# Antibody side chains at the surface of Protein Ves

The target is Protein Ves from Marinomonas: MPSLYRIISPTQYKRMPWKNGLGETLEIMRLEDAIGVRFRLSQASVVEEGEFSFFDGLQRTLVMLSGNGITLSHQSDETCHPLHVLNHALDQASFSGGDKTYATLTDGPIEDLNIMARQADTVAHVATHSSPMMLKSEANVALFAGLYAQSDCQIVINVAGRAPEVVSVLQDHTVHMLEEAELTLVSGNGIWITVTSTSKIC

The starting antibody Fv, with its heavy chain (HC) and light chain (LC) each numbered sequentially: VH: EVHLVESGGALVKPGGSLKLSCAASGFDSDFDGMSWVRQTPDKRLEWVATIGYSGTDKYYPDSVKGQFTISRDNAKNTLYLQMSSLKSEDTAMYYCSIGDLDLKFYWGQGTSVTVSS VL: DVLMTQTPLSLPVSLGDQASISCKSSQSLLDSNGTPVFEWYLQKPGQSPKLLVYKISNRASGVPDRFSGSGSGTDFTLKISRVEAEDLGTYYCFQIYNNTLAFGGGTKLEIK

A model of the two together, with the target as the first chain:
Amino acid sequence: MPSLYRIISPTQYKRMPWKNGLGETLEIMRLEDAIGVRFRLSQASVVEEGEFSFFDGLQRTLVMLSGNGITLSHQSDETCHPLHVLNHALDQASFSGGDKTYATLTDGPIEDLNIMARQADTVAHVATHSSPMMLKSEANVALFAGLYAQSDCQIVINVAGRAPEVVSVLQDHTVHMLEEAELTLVSGNGIWITVTSTSKIC
Amino acid sequence: EVHLVESGGALVKPGGSLKLSCAASGFDSDFDGMSWVRQTPDKRLEWVATIGYSGTDKYYPDSVKGQFTISRDNAKNTLYLQMSSLKSEDTAMYYCSIGDLDLKFYWGQGTSVTVSS
Amino acid sequence: DVLMTQTPLSLPVSLGDQASISCKSSQSLLDSNGTPVFEWYLQKPGQSPKLLVYKISNRASGVPDRFSGSGSGTDFTLKISRVEAEDLGTYYCFQIYNNTLAFGGGTKLEIK
């Protein structure tokens, strides 16, 4: 019964239609508390150019999964920030959800992975990997650690005192790590996500 | 600007039921938790219930567990408190509160509930 | 459950005095695995509570700099450097610990 990890399939993702009716979000994982959202991992299509929703207090990382490109322009306070141009799968951008963000599309819709973390007490580290590659989990597994399979993946999971485990992960599936382990990405492309608490009260 | 308007407070008899509402505006409710807090006649503030941003996770103190039910409708930006088996000690001003993600909390003006014979 | 103890329960002052209100919690904010929520509120007669200080020491918008919050762990203090007439009312401390919300019993700041 004690599991080292679990695999979340796309059929388990929660479908959440957008309020504006222009798309939907597939929520893969969330953590919440009495304040609100702590961390959210989701997948969505961007089918039209326009402003992203305003989420003051969240830090966002957007990873392009498929499509021909998306460009994000950001504005906060008194200045414009640099553009983020995502033209290839696994390109990523990190920006404040409190920024005014406008998206343009290079040619048609894109699919993205969206990682949101509460700025006040949470940080998400997002690393993209293309195989063949030695992927080592060096991240602190405090709130969440996992791998999103952008393509079919083979991984090797090592834990001290146990035999290595070879795991096949289908495209669009997510591996949620439940214990500390070392992961090696042997084949495929993936997005490694680690979420930790930053709160220490001064 | 965040605005919270509570309604549904009334005079009810012991054993009765009442449903409170809180209409919220000036924020995006998709990510913020919401709470009910009451102020009894002796001016003590007491937490009553909290609901997570998704509407799934609900938190209550032991004193009201099983008696009150919190819920929310994010499409309407509305928070609810279903109260049952009301007792005289439930007499209070009931406030709606929302916490933003910068850890600030906003309050409404309250709605008065009186439980009396 | 979290017990929040405010002292004093009543604080008589003359205008211009310095005032100090203590709040002690049964649960340390340093032990919380989550959100560092500790706040101070002022409730004037006939009004709802208004936020003065959040995150222990951050003044809310429009709150004069004569208000200052401090503390850590289980011990927190609100100071008013020079009391003015609009500062009179009842002060409450507030904490969230592991999804449990708790308030202090209140401190009434009033004229001697």

Every structure and binding effect here is a prediction model's best guess, and none has been measured.

## The HC loops

What happens when HC D30E and G52L enter the starting template?

Predicted affinity is essentially unchanged, so the template stays. Asp30's salt bridge to target Lys19 gives way to a hydrogen bond from the Glu30 backbone to target Arg30. Leu52 rests against target Glu32 and Asp33, which glycine only grazed, but neighboring HC Tyr53 and Ser54 lose contacts, perhaps cancelling any gain.

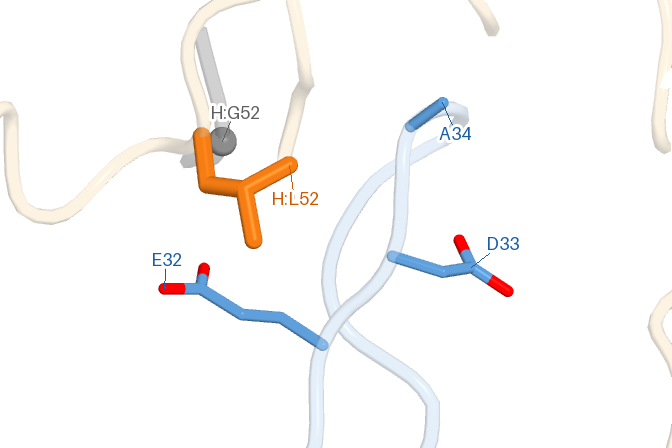
HC G52L beside target Glu32, Asp33 and Ala34, with the old side chain gray, the new one orange and target residues blue. Each close-up shows one of several predicted models, with close polar atoms joined by dashes; the text follows the consensus of the predictions, so the two can differ.

How does HC D30G fare together with L101E?

The pair is computed to be strongly unfavorable and is dropped. No reliable complex emerges, so the cause is uncertain. Glycine cannot keep the salt bridge to target Lys19, and glutamate may be costly where Leu101 lay against the target's nonpolar Val37 and Leu58.

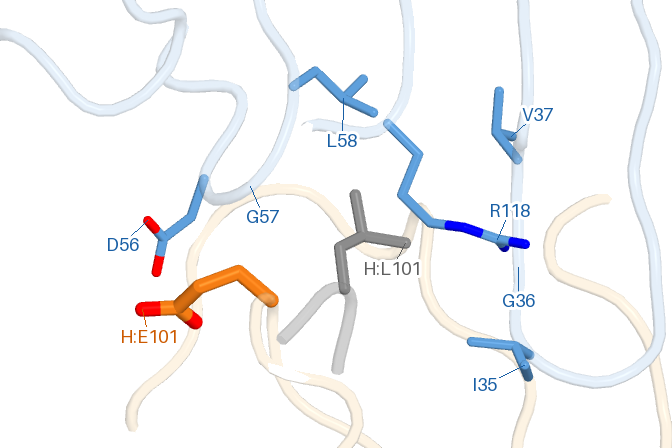
HC L101E with target Val37, Gly57, Leu58 and Arg118.

What about HC D32H, D57E and L101Y?

This design outperforms in silico and becomes the template. Tyr101 keeps leucine's contacts, extends to target Ile35 and Gly36, and hydrogen-bonds to the target Val37 backbone. Glu57 still touches target Glu32 but avoids Asp57's close clash of charges, while position 32 stays peripheral. The broad tyrosine ring plausibly helps, though these swaps cannot be separated here.

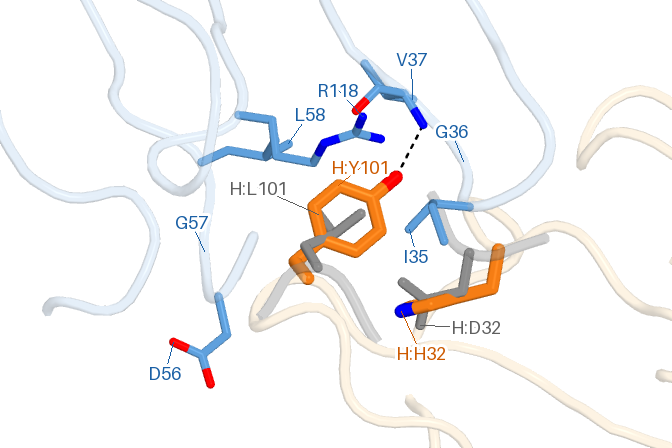
HC L101Y and D32H near target Ile35, Gly36, Val37 and Leu58.

## CDR-L3 and CDR-H3

What does LC N98G do alone?

Predicted affinity increases, and the swap joins the template. Asn98 had no stable partner, whereas Gly98 forms a backbone-to-backbone hydrogen bond with target Ala34. Glycine's flexibility probably lets the loop settle closer. HC Leu103 also gains target Arg118 and Asp121, though CDR-H2 sheds some contacts.

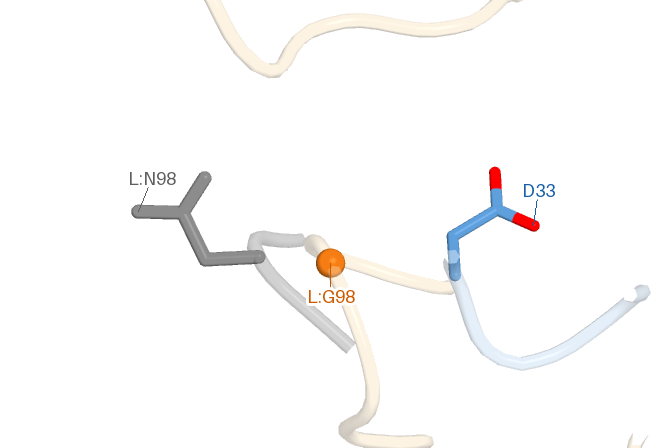
LC N98G near target Asp33, with the old binder overlaid on the new pose.

How do HC D30E, HC L103D and LC L101K work together?

They underperform badly in silico and are discarded. The model cannot place this antibody with confidence. HC Leu103 had nestled among target Ile35, Arg118, Ala120 and Asp121, and LC Leu101 had brushed target Ala34. Charges at these partly nonpolar sites could be hard to accommodate.

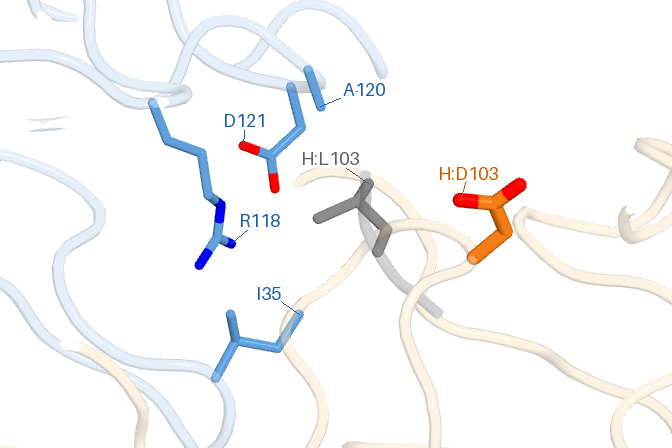
HC L103D, overlaid on the earlier pose, with target Ile35, Arg118, Ala120 and Asp121.

And HC L103D with HC E57S and LC P36E?

Predicted affinity decreases, leaving the template in place. Ser57 adds a hydrogen bond to target Glu32, but Asp103 retains only Ile35 of leucine's packing partners and sits near the like-charged target Asp121. Glu36 loses proline's contact with that same aspartate. Lost packing and repulsion are likely contributors.

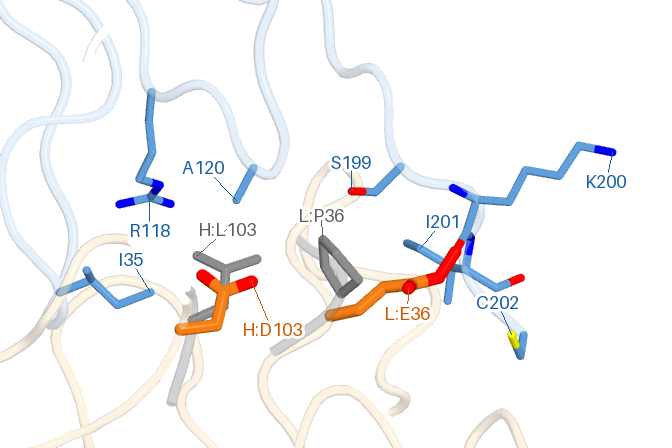
HC L103D and LC P36E with target Ile35, Arg118, Ala120 and Ser199.

## Around the target's Arg30–Val37 stretch

What follows from HC D30S plus G33I?

Predicted affinity falls sharply, and neither swap is kept. Ser30 gives up the salt bridge to target Lys19. Ile33 preserves glycine's backbone hydrogen bond with target Ile35 and adds packing along Ala34 to Gly36. The contacts hardly explain so large a fall, though a branched side chain might strain this close approach.

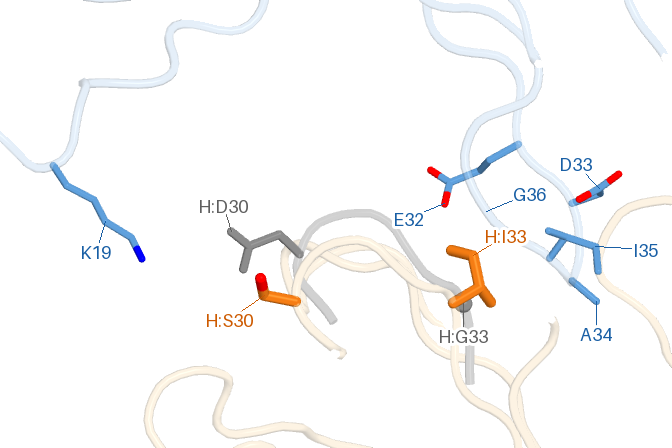
HC G33I and D30S with target Lys19, Ala34, Ile35 and Gly36.

What is the effect of HC L103Y?

It is computed to be unfavorable, so leucine stays. Tyrosine hydrogen-bonds to target Asp121 but loses Arg118, while LC Pro36 parts from Asp121 and LC Gly34 from target Ser197. The larger ring may displace its neighbors.

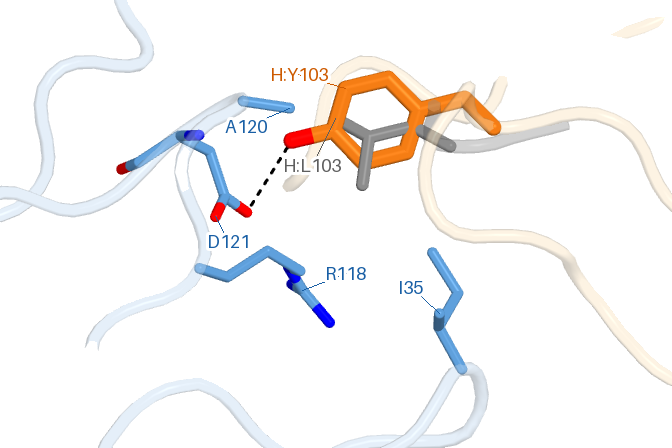
HC L103Y among target Ile35, Arg118, Ala120 and Asp121.

How does HC Y53F compare?

It is computed to be neutral, and the template is retained. Without the hydroxyl, the hydrogen bonds to target Glu27 and Arg30 vanish, but the ring still lies against Arg30, Glu32 and Val37, and its backbone now bonds to Glu32. The hydroxyl seems dispensable.

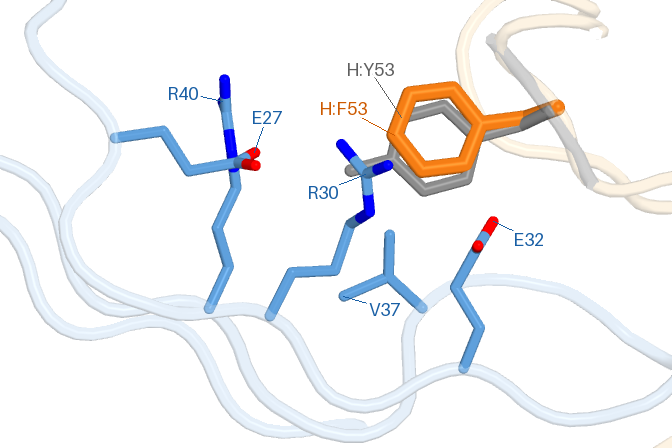
HC Y53F with target Glu27, Arg30, Glu32 and Val37.

What does HC D30G do by itself?

Predicted affinity holds steady, and the template keeps Asp30. The salt bridge to target Lys19 disappears at no evident cost, perhaps because water competes well for such charge pairs. This casts suspicion on HC L101E and G33I in the earlier designs that also replaced Asp30.

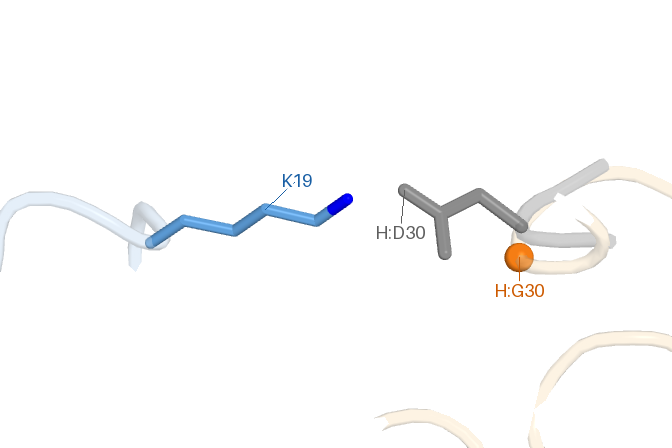
HC D30G opposite target Lys19.

What comes of HC Y53D with LC L29N and G34L?

The design ties with the template in silico and is not adopted. Asp53 trades ring packing and hydrogen bonds for a salt bridge to target Arg30, possibly offset by repulsion from target Glu32. Leu34 loses glycine's backbone bond to target Ser197, and LC position 29 has no lasting contact either way.

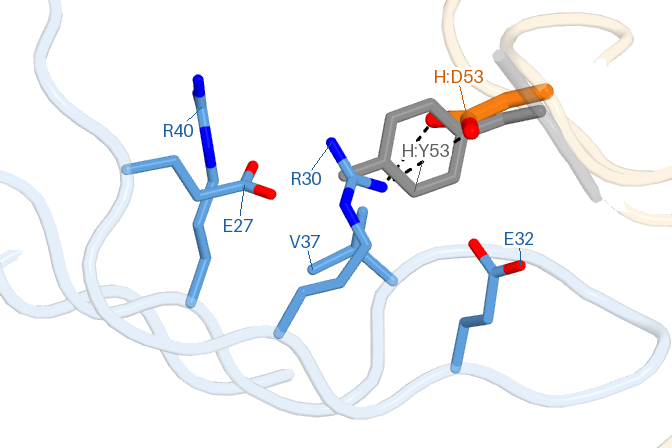
HC Y53D with target Glu27, Arg30, Glu32 and Val37.

## The Val37 patch and its surroundings

How do HC F31L and G33A perform?

The pair is computed to be favorable and enters the template. Leu31 keeps phenylalanine's contacts with target Val37 and Phe55, adds Arg40 and Met116, and restores a backbone hydrogen bond with Val37. Ala33 keeps the bond to target Ile35 and sets its methyl against Ala34, perhaps fitting where isoleucine was too bulky. HC Asp28 also pairs with target Lys19, although HC Tyr101 loses its hydrogen bond. Either swap could account for the gain.

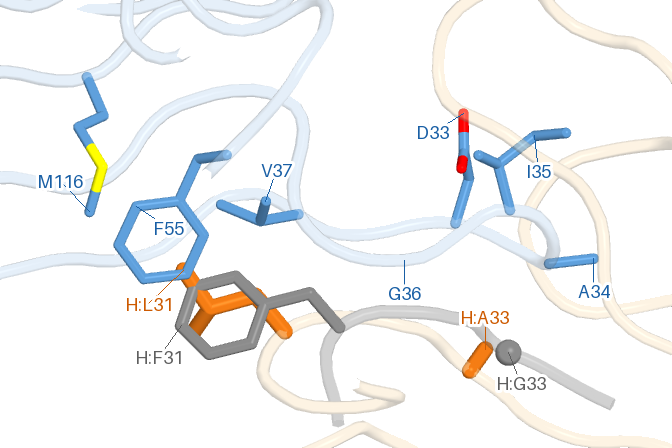
HC F31L and G33A with target Ala34, Ile35, Val37, Phe55 and Met116.

What about HC Y53M, HC Y101R and LC N99R?

They underperform in silico and are set aside. Arg99 gains a salt bridge to target Glu32, and Arg101 bonds to the target Asp56 backbone. However, both tyrosines' contacts with target Val37 go, and Met53 also loses target Met16 and Glu27. The new polar links apparently cannot repay the lost contacts.

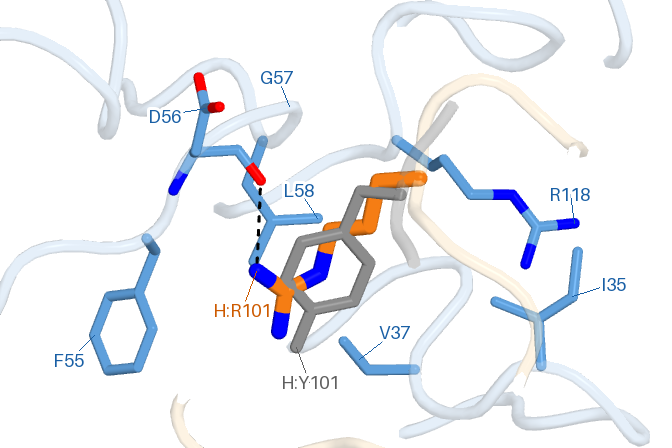
HC Y101R with target Val37, Asp56, Gly57, Leu58 and Arg118.

What happens with HC E57I, LC G34K and LC I96K?

Predicted affinity decreases, so the template stands. Lys96 forms a salt bridge with target Asp33, but Lys34 loses the backbone bond to target Ser197, and HC position 57 remains marginal. HC Asp28, Leu31 and Leu103 each lose a partner, hinting at a shifted fit with no clear culprit.

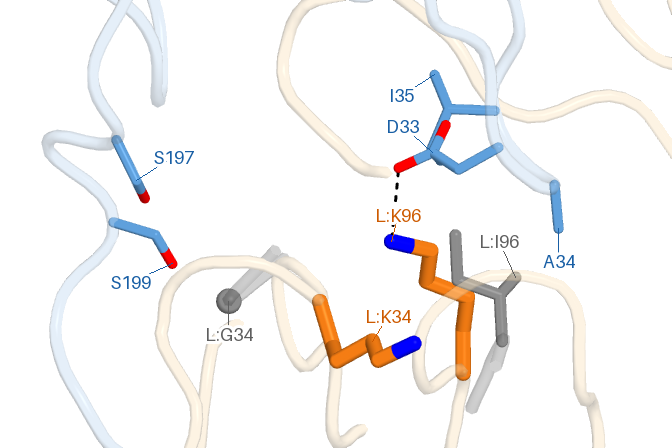
LC I96K and G34K with target Asp33, Ala34, Ile35 and Ser197.

What does reverting with HC Y101L show?

The reversion is computed to be unfavorable, and tyrosine stays. Leucine still covers target Val37, Gly57 and Leu58, exchanging Asp56 for Arg118, but HC Leu31 loses target Arg40 and Met116, and HC Asp28 loses its salt bridge. The ring may help seat the adjacent CDR-H1.

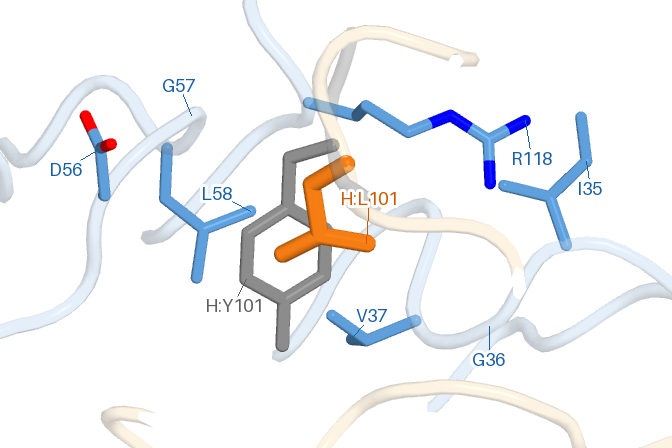
HC Y101L with target Val37, Asp56, Gly57, Leu58 and Arg118.

## The interface as a whole

The best design carries HC F31L, D32H, G33A, D57E and L101Y plus LC N98G. It is confidently modelled and far outperforms the start in silico.

Its sequence is: VH: EVHLVESGGALVKPGGSLKLSCAASGFDSDLHAMSWVRQTPDKRLEWVATIGYSGTEKYYPDSVKGQFTISRDNAKNTLYLQMSSLKSEDTAMYYCSIGDYDLKFYWGQGTSVTVSS VL: DVLMTQTPLSLPVSLGDQASISCKSSQSLLDSNGTPVFEWYLQKPGQSPKLLVYKISNRASGVPDRFSGSGSGTDFTLKISRVEAEDLGTYYCFQIYGNTLAFGGGTKLEIK

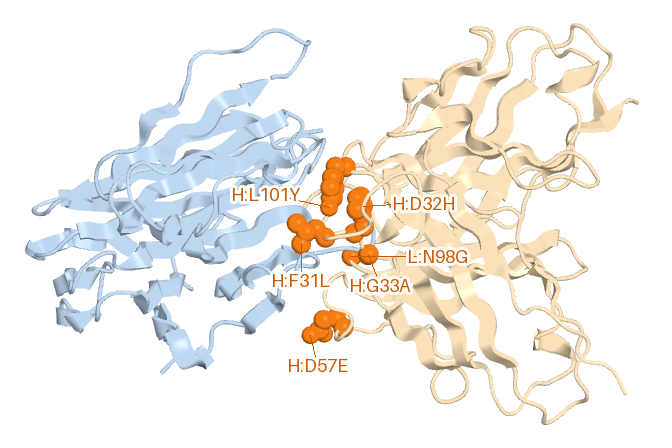
The final complex, with the target pale blue, the binder pale orange and side chains that differ from the start as orange spheres.

The predictions favor a close grip on target Ala34, Ile35 and Val37, held by backbone hydrogen bonds from LC Gly98, HC Ala33 and HC Leu31. That suggests glycine at LC 98, a small residue at HC 33 and leucine at HC 31. They also favor tyrosine at HC 101, over target Val37 and Asp56 to Leu58, and leucine at HC 103, between target Ile35 and Ala120. HC 53 lies against target Arg30 and Glu32 and tolerates losing its hydroxyl, while the HC Asp30 salt bridge appears optional.

The predictions argue against bulk at HC 33, aspartate or tyrosine at HC 103, and charge at HC 101, although most of that evidence comes from combined swaps. On this surface, an added salt bridge seems a poor trade for snug packing.